Redesigning a nanobody against a bacterial SET domain protein

The target was a SET domain-containing protein from Gammaproteobacteria. The site combined strands bearing aromatic and aliphatic side chains with loops rich in aspartate and glutamate.

Target sequence: MSEHYLRDDLVEVRNSEVHGRGLFASRDIARNTELGQCKVKPAKGSGPYVLWLDDEGEERYRVLCDLRFINHNKRANVAYYDDLTVVALKKIKAGDELFHDYGEEWT

Starting nanobody: EVQLVESGGGVVQPGGSLRLSCAASGFSVRYFRMYWYRQAAGIERELIASISSNGYANYVDSVKGRFTISRDNSENTMYLQMNSLRAEDTGLYYCAARRRIVGGRRTEEYWGQGTLVTVSS

Predicted complex (target, then binder):
């Protein structure tokens, strides 16, 4: 649907140890749990919190909700999907940071 | 078993209307971008309309204002309402569903077998 939401019973924003913020599990999260659907606005550039839905960058959105705080790591435990949902790829233990990998094709 | 099945094709006169359906089984269309393609004889299959999981529709210029794509997630079905049909709209109409990880390779893609639309007097 077009509504956005966040499972704020499962995740919370915390300060990163080094710089900035991250999104963390507040409880254990089972594999395949849907964590929310991003609140977005269309974007024309790159820049912080911008998702590219196609390889050419013709469809881009800036994430406006707390799902924007998911940091990049090659050992990802969540993914954004092109329906703008965020889903756990594996079990995530309480206290662990959520990470996404925005692509093997970006090397 | 995953399937997409198109229906609603047929023979219609220029200026007429048809409504195509694309019914999914084995997965929920709710999370997918849905697409209509058409293929005229001797030509490569072309995308004509798409609808995001949120319901945002896009069209190629040749069908804008005449075709309307829609979805009904409770019926697990997508539709294409085709009005003001022209001879050039004749072809085999395919639906497709795609869902992928942002920044990743394609993760899920399904195709239907097609339904024939013939616009002739």
């Amino acid at each position: 649907m077009s509504e956005h939401y966040l499972r704020d019973d499962l995740v919370e924003v915390r300060n990163s140890e080094v710089h900035g913020r991250g999104l963390f599990a507040s409880r254990d999260i089972a594999r395949n749990t849907e964590l929310g659907q991003c609140k977005v606005k269309p974007a024309k550039g790159s820049g912080p919190y911008v998702l590219w839905l196609d390889d050419e960058g013709e469809e881009r959105y800036r994430v406006l909700c707390d799902l924007r705080f998911i940091n990049h790591n090659k050992r990802a435990n969540v993914a954004y999907y092109d329906d703008l949902t965020v889903v756990a790829l594996k079990k995530i233990k309480a206290g662990d940071e959520l990470f996404h990998d925005y692509g093997e094709e970006w090397t | 078993e995953v399937q997409l099945v198109e229906s609603g094709g047929g023979v219609v006169q220029p200026g007429g209307s048809l409504r195509l359906s694309c019914a999914a089984s084995g997965f929920s269309v709710r999370y997918f971008r849905m697409y209509w393609y058409r293929q005229a004889a001797g030509i490569e299959r072309e995308l004509i309309a798409s609808i995001s999981s949120n319901g945002y529709a896009n069209y190629v210029d040749s069908v804008k204002g005449r075709f309307t794509i829609s979805r009904d997630n409770s019926e697990n079905t997508m539709y294409l309402q085709m009005n003001s049909l022209r001879a050039e709209d004749t072809g085999l109409y395919y639906c497709a569903a795609r869902r992928r990880i942002v920044g990743g390779r394609r993760t899920e893609e399904y195709w239907g077998q097609g339904t024939l639309v013939t616009v002739s007097s």

Numbering runs sequentially along each chain, with no antibody scheme, and residues belong to the binder unless labelled as the target's. However plausible, the structures and binding effects described here were all computed, not measured.

In the starting model, Arg100 and Val102 of CDR3 made backbone hydrogen bonds with target Asp82 and Tyr80, while Ile101 rested against target Ala79 and Tyr81. Arg99, Arg100 and CDR1's Arg33 formed salt bridges. Each variant was built on the best design so far, the current lead.

Val102Trp + Arg105Asn rendered the binder less potent in the prediction. Val102 had nestled against target Leu51, Tyr80 and Tyr81, whereas Arg105 only grazed target Glu104. The variant could not be placed reliably, so the cause was unclear, and the starting design remained the lead.

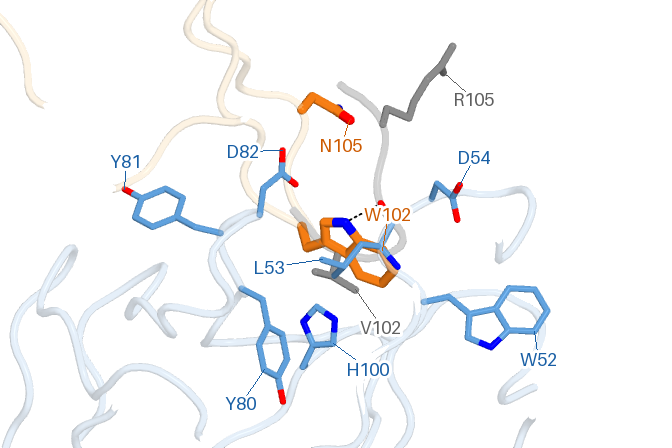
Val102Trp + Arg105Asn near target Trp52, Tyr80 and Tyr81, with old side chains gray, new ones orange and target residues blue. Dashes in these pictures mark polar contacts in a single prediction; the text follows the consensus of the predictions, so the two can differ.

Provided Tyr31Arg + Arg100Lys was present, the binder's hold was predicted to tighten, and this became the current lead. Tyr31 in CDR1 had simply leaned on target Asp83; arginine formed salt bridges with target Glu34 and Asp83. Lys100 kept the bridge to target Asp55 but lost a hydrogen bond to the backbone of target Leu53, while Ser52 gained one to target Glu59. The new charge pairs were a likely cause, though neither substitution was tested alone.

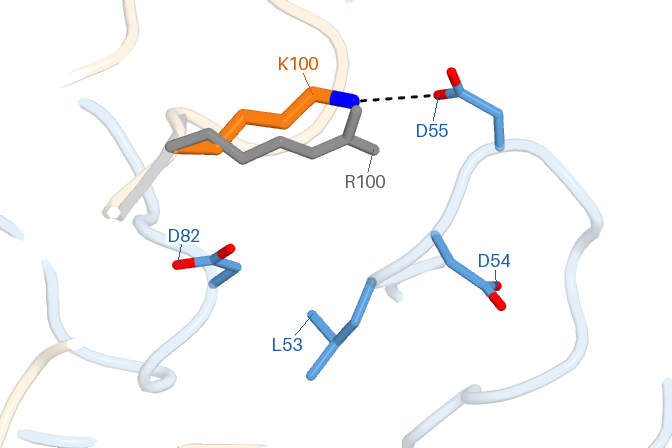
Arg100Lys beside target Leu53, Asp55 and Asp82.

Carrying Arg31Lys + Arg99His, the modelled complex appeared far less stable than the current lead. Both arginines had paired with target Asp83, and Arg99 also contacted target Tyr81 and Thr85. No dependable binding arrangement emerged. Lysine offers fewer hydrogen bonding options, and histidine is shorter and mostly neutral, so either could have undermined this network.

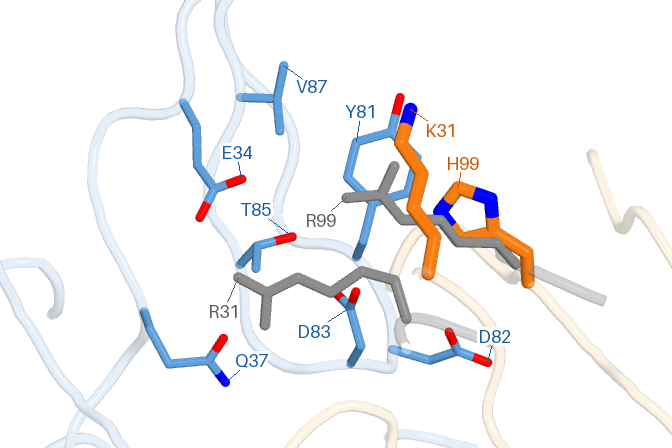
Arg31Lys + Arg99His near target Glu34, Tyr81, Asp83 and Thr85.

Next to the current lead, the Asn54Gln + Asn58Lys variant was predicted to bind far better, and it took over. Both CDR2 asparagines had scarcely reached the target. The longer Gln54 settled against target Tyr61 and Leu84, and Lys58 formed salt bridges with target Asp54, Glu56 and Glu58. Arg33 and Lys100 also gained contacts with target Asp82. Extra reach and a positive charge facing an acidic loop could both have helped.

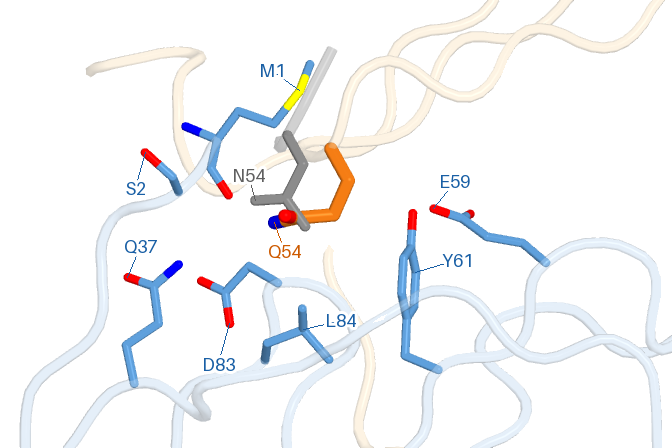
Asn54Gln among target Gln37, Tyr61 and Leu84.

Against the target, the Gln54Ile + Ile101Met form performed far worse than the current lead in the model. Both new side chains kept their predecessors' partners, but Arg33, Ser52 and Tyr56 lost hydrogen bonds to target Leu53, Glu59 and Glu58, respectively. The altered shapes may have shifted how the binder sat.

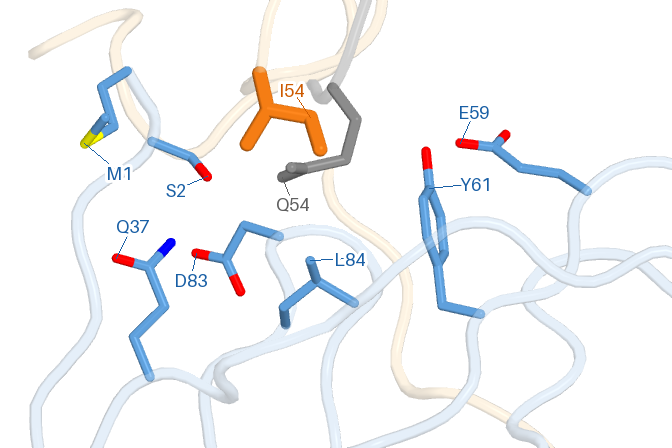
Gln54Ile near target Ser2, Tyr61 and Leu84.

Tyr56Phe + Gly104Ser left the binder's predicted potency about the same and was not kept. In CDR2, Phe56 still lay against target Glu58 and Glu59 but lacked tyrosine's hydrogen bond to the target backbone, suggesting that the hydroxyl was dispensable. Position 104 made no lasting contact either way.

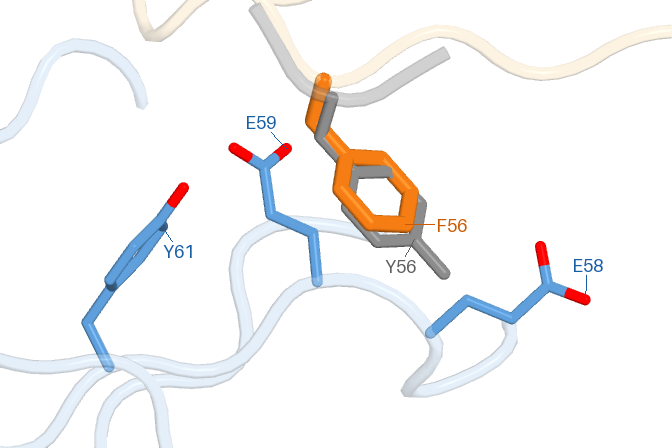
Tyr56Phe beside target Glu58, Glu59 and Tyr61.

With Tyr56Lys + Lys100Arg + Arg105Leu present, the binder's hold was expected to loosen. Lys56 kept the hydrogen bond to target Glu58 but no longer lay against that residue. Arg100 preserved the polar contacts of lysine, Leu105 lost a marginal contact, and Arg33 lost its bridge to target Asp82. Removing the flat ring at 56 was one plausible cost.

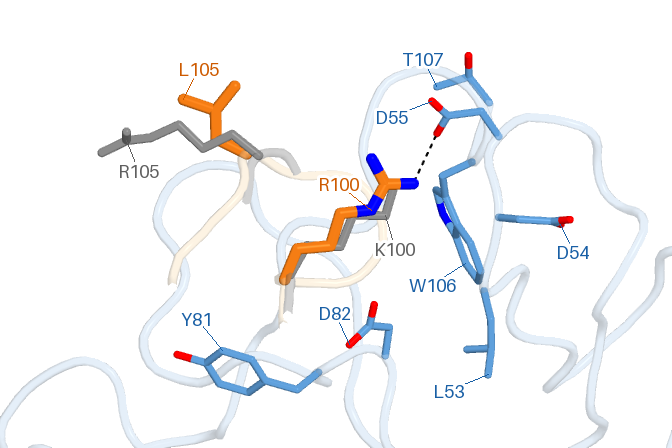
Lys100Arg + Arg105Leu near target Asp55, Asp82 and Trp106.

Carrying Arg33Met + Ile101Leu + Gly104Ser, the computed complex appeared far less stable than the current lead. Its geometry was too uncertain to read. Neutral methionine could not have replaced Arg33's salt bridges to target Glu59 and Asp82, although leucine might also have fitted less well against target Ala79 and Tyr81.

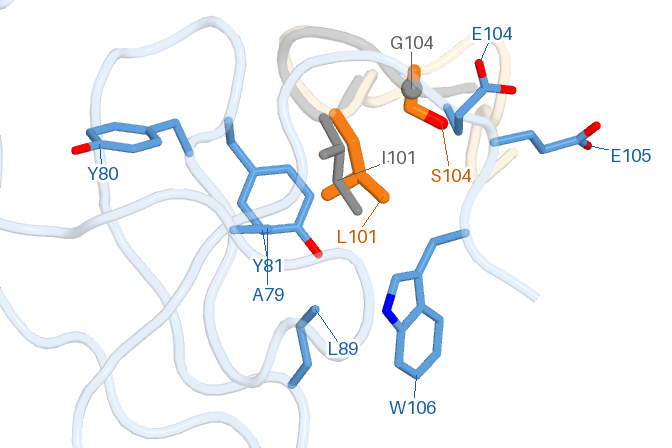
Ile101Leu + Gly104Ser near target Ala79, Tyr80 and Tyr81.

Compared with the current lead, the Ser28Leu + Tyr56Phe + Arg106Asp variant was predicted to bind better, and all three substitutions were carried forward. Positions 28 and 106 had no persistent contact before or after, and Phe56 again lay against target Glu58 and Glu59. Elsewhere, Ser53 gained a hydrogen bond to the backbone of target Asp82, and Lys58 settled against target Glu58. The substituted residues' own contacts did not explain the gain.

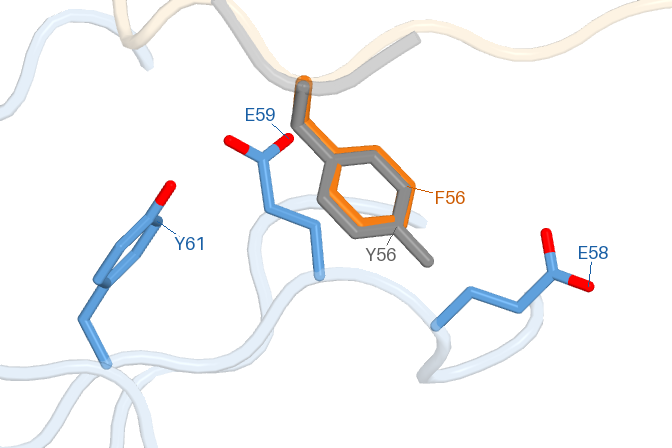
Tyr56Phe with target Glu58, Glu59 and Tyr61.

The Gly104Ser + Thr107Ala form performed on a par with the current lead in the prediction and was set aside. Alanine gave up threonine's contact with target Tyr81, which therefore seemed to matter little. Arg33's bridge to target Asp82 also disappeared without evident cost.

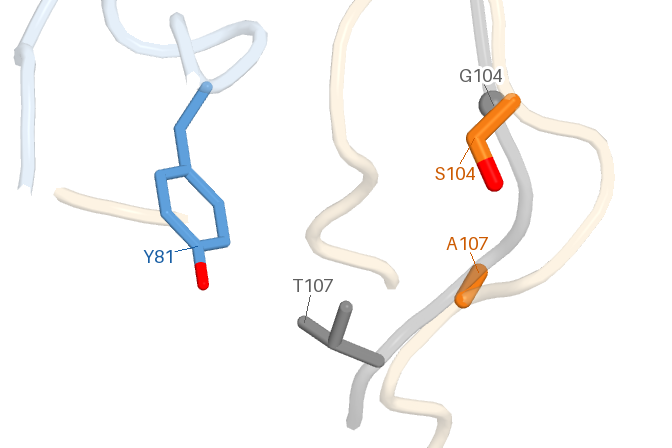
Gly104Ser + Thr107Ala with target Tyr81.

Ala57Ile + Glu109Phe rendered the modelled binder neither more nor less potent, so the lead stood. Neither position engaged the target steadily, which probably left the larger hydrophobic groups with nothing to grip.

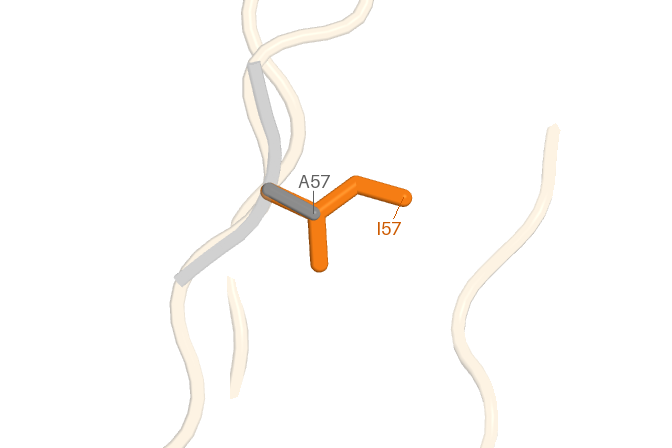
Ala57Ile, with no target residue close enough to draw.

Once Arg33Phe + Arg99Asn was present, the predicted hold loosened. Phe33 touched target Leu53 and Asp82 but could not form arginine's salt bridges. The short Asn99 only brushed the surface, losing the bonds to target Asp83 and Thr85. Nonpolar contact apparently did not make up for the missing charge pairs.

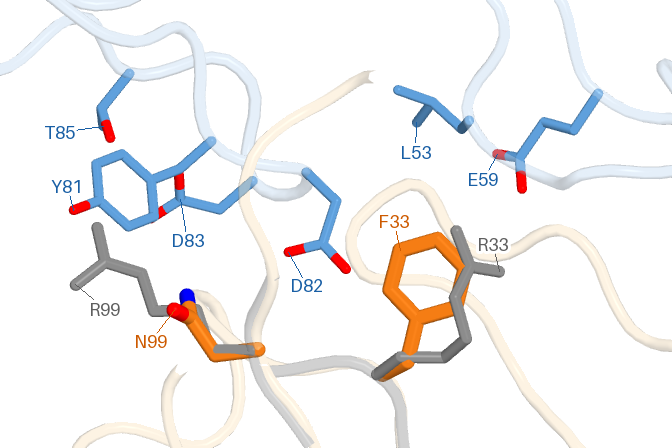
Arg33Phe + Arg99Asn among target Leu53, Glu59, Asp82 and Asp83.

Carrying Arg33Lys + Lys58Tyr + Val102Trp, the complex appeared far less stable than the current lead in the model. Trp102 kept the backbone pairing with target Tyr80 and reached target Trp52 and Tyr102. However, Lys33 and Tyr58 made no steady contacts, and Arg31 lost its bridge to target Asp83. The lost salt bridges probably outweighed any aromatic gain, and positive charge at 33 did not by itself preserve that position's contacts.

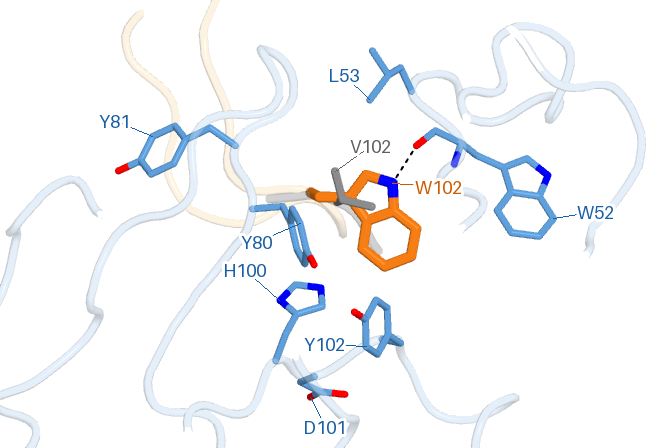
Val102Trp near target Trp52, Tyr80 and Tyr102.

Next to the current lead, the Lys100Tyr + Val102Tyr variant was predicted to bind far worse. The backbone pairing survived, and Tyr102 spread across target Leu51, Trp52 and Leu53. But Tyr100 lost the salt bridge to target Asp55, and Ser53 lost its bond to target Asp82. Lost charge, added bulk or both may have been responsible.

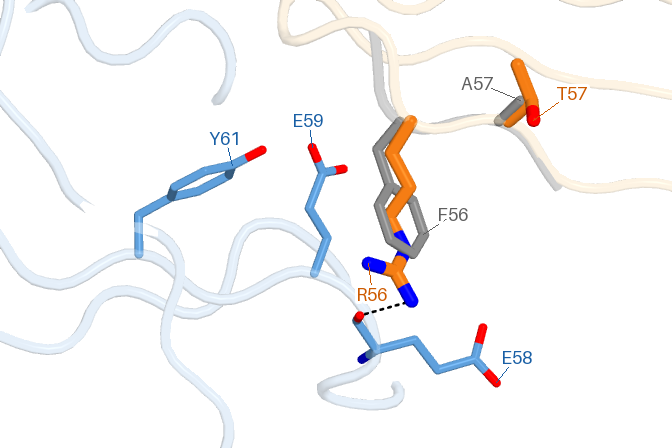
Phe56Arg + Ala57Thr near target Glu58, Glu59 and Tyr61.

Just before that double tyrosine variant, and from the same lead, came Phe56Arg + Ala57Thr + Glu109Phe, which performed worse in the prediction. Arg56 touched target Glu59 but lost the ring's contact with target Glu58, while positions 57 and 109 stayed unengaged. Asp106 also came close to the like-charged target Asp55. As with lysine earlier, a positive charge at 56 seemed a poor exchange for a ring, despite the acidic neighbours.

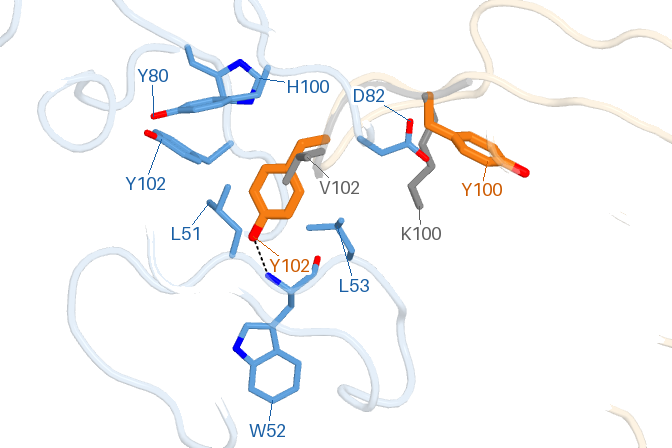
Lys100Tyr + Val102Tyr among target Leu51, Trp52, Tyr80 and Asp82.

Arg30Ser + Lys100Arg left predicted potency about unchanged and was not adopted. Position 30 only skimmed target Asp83 in either form. Arg100 kept the bridge to target Asp55 and the backbone bonds to target Asp82, suggesting that either basic residue could serve there.

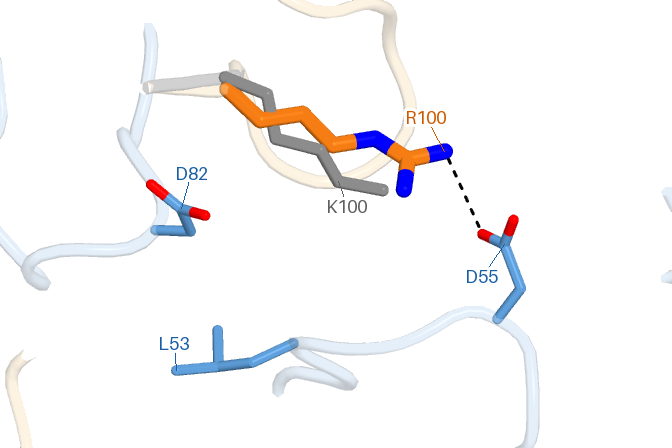
Lys100Arg beside target Leu53, Asp55 and Asp82.

With Arg31His + Arg99Asn present, the binder's hold was predicted to loosen greatly. His31 made a hydrogen bond to target Asp83 in place of arginine's salt bridges, Asn99 hardly reached the target, and Lys100 lost its bridge to target Asp55. Stripping positive charge from around target Asp83 may have unsettled the neighbouring contacts too.

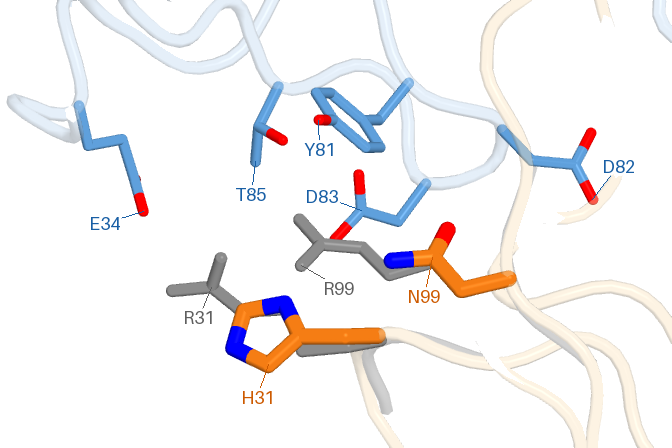
Arg31His + Arg99Asn near target Glu34, Asp83 and Thr85.

The best design overall carried Ser28Leu + Tyr31Arg + Asn54Gln + Tyr56Phe + Asn58Lys + Arg100Lys + Arg106Asp. It was predicted to bind far better than the starting nanobody, with a confidently modelled interface.

Final sequence: EVQLVESGGGVVQPGGSLRLSCAASGFLVRRFRMYWYRQAAGIERELIASISSQGFAKYVDSVKGRFTISRDNSENTMYLQMNSLRAEDTGLYYCAARRKIVGGRDTEEYWGQGTLVTVSS

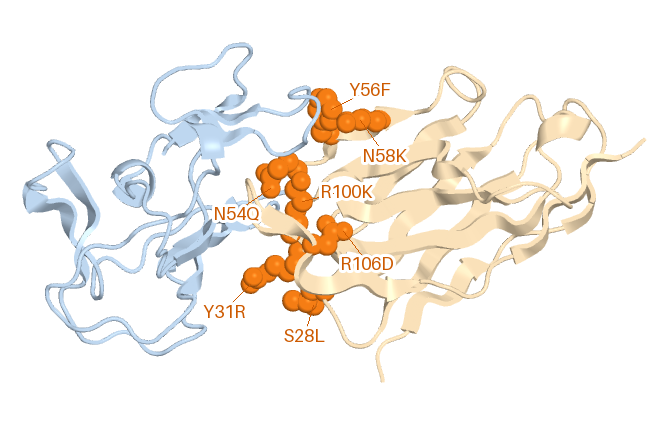
The final complex, with the target pale blue, the binder pale orange and side chains that differ from the start as orange spheres.

The predictions favored positive charges placed where they could pair with the target's acids: Arg31 and Arg99 around target Asp83, Arg33 at target Glu59 and Asp82, Lys58 at the loop containing target Asp54, Glu56 and Glu58, and lysine or arginine at 100 facing target Asp55. They also favored Gln54 against target Tyr61 and Leu84, an aromatic ring at 56, and the compact, branched Ile101 and Val102 along the strand around target Tyr80.

Variants that replaced the arginines at 31, 33 or 99, put a large aromatic at 102 or put a positive charge at 56 all fared worse in the models. Those changes looked best avoided, though each was tried only alongside other substitutions.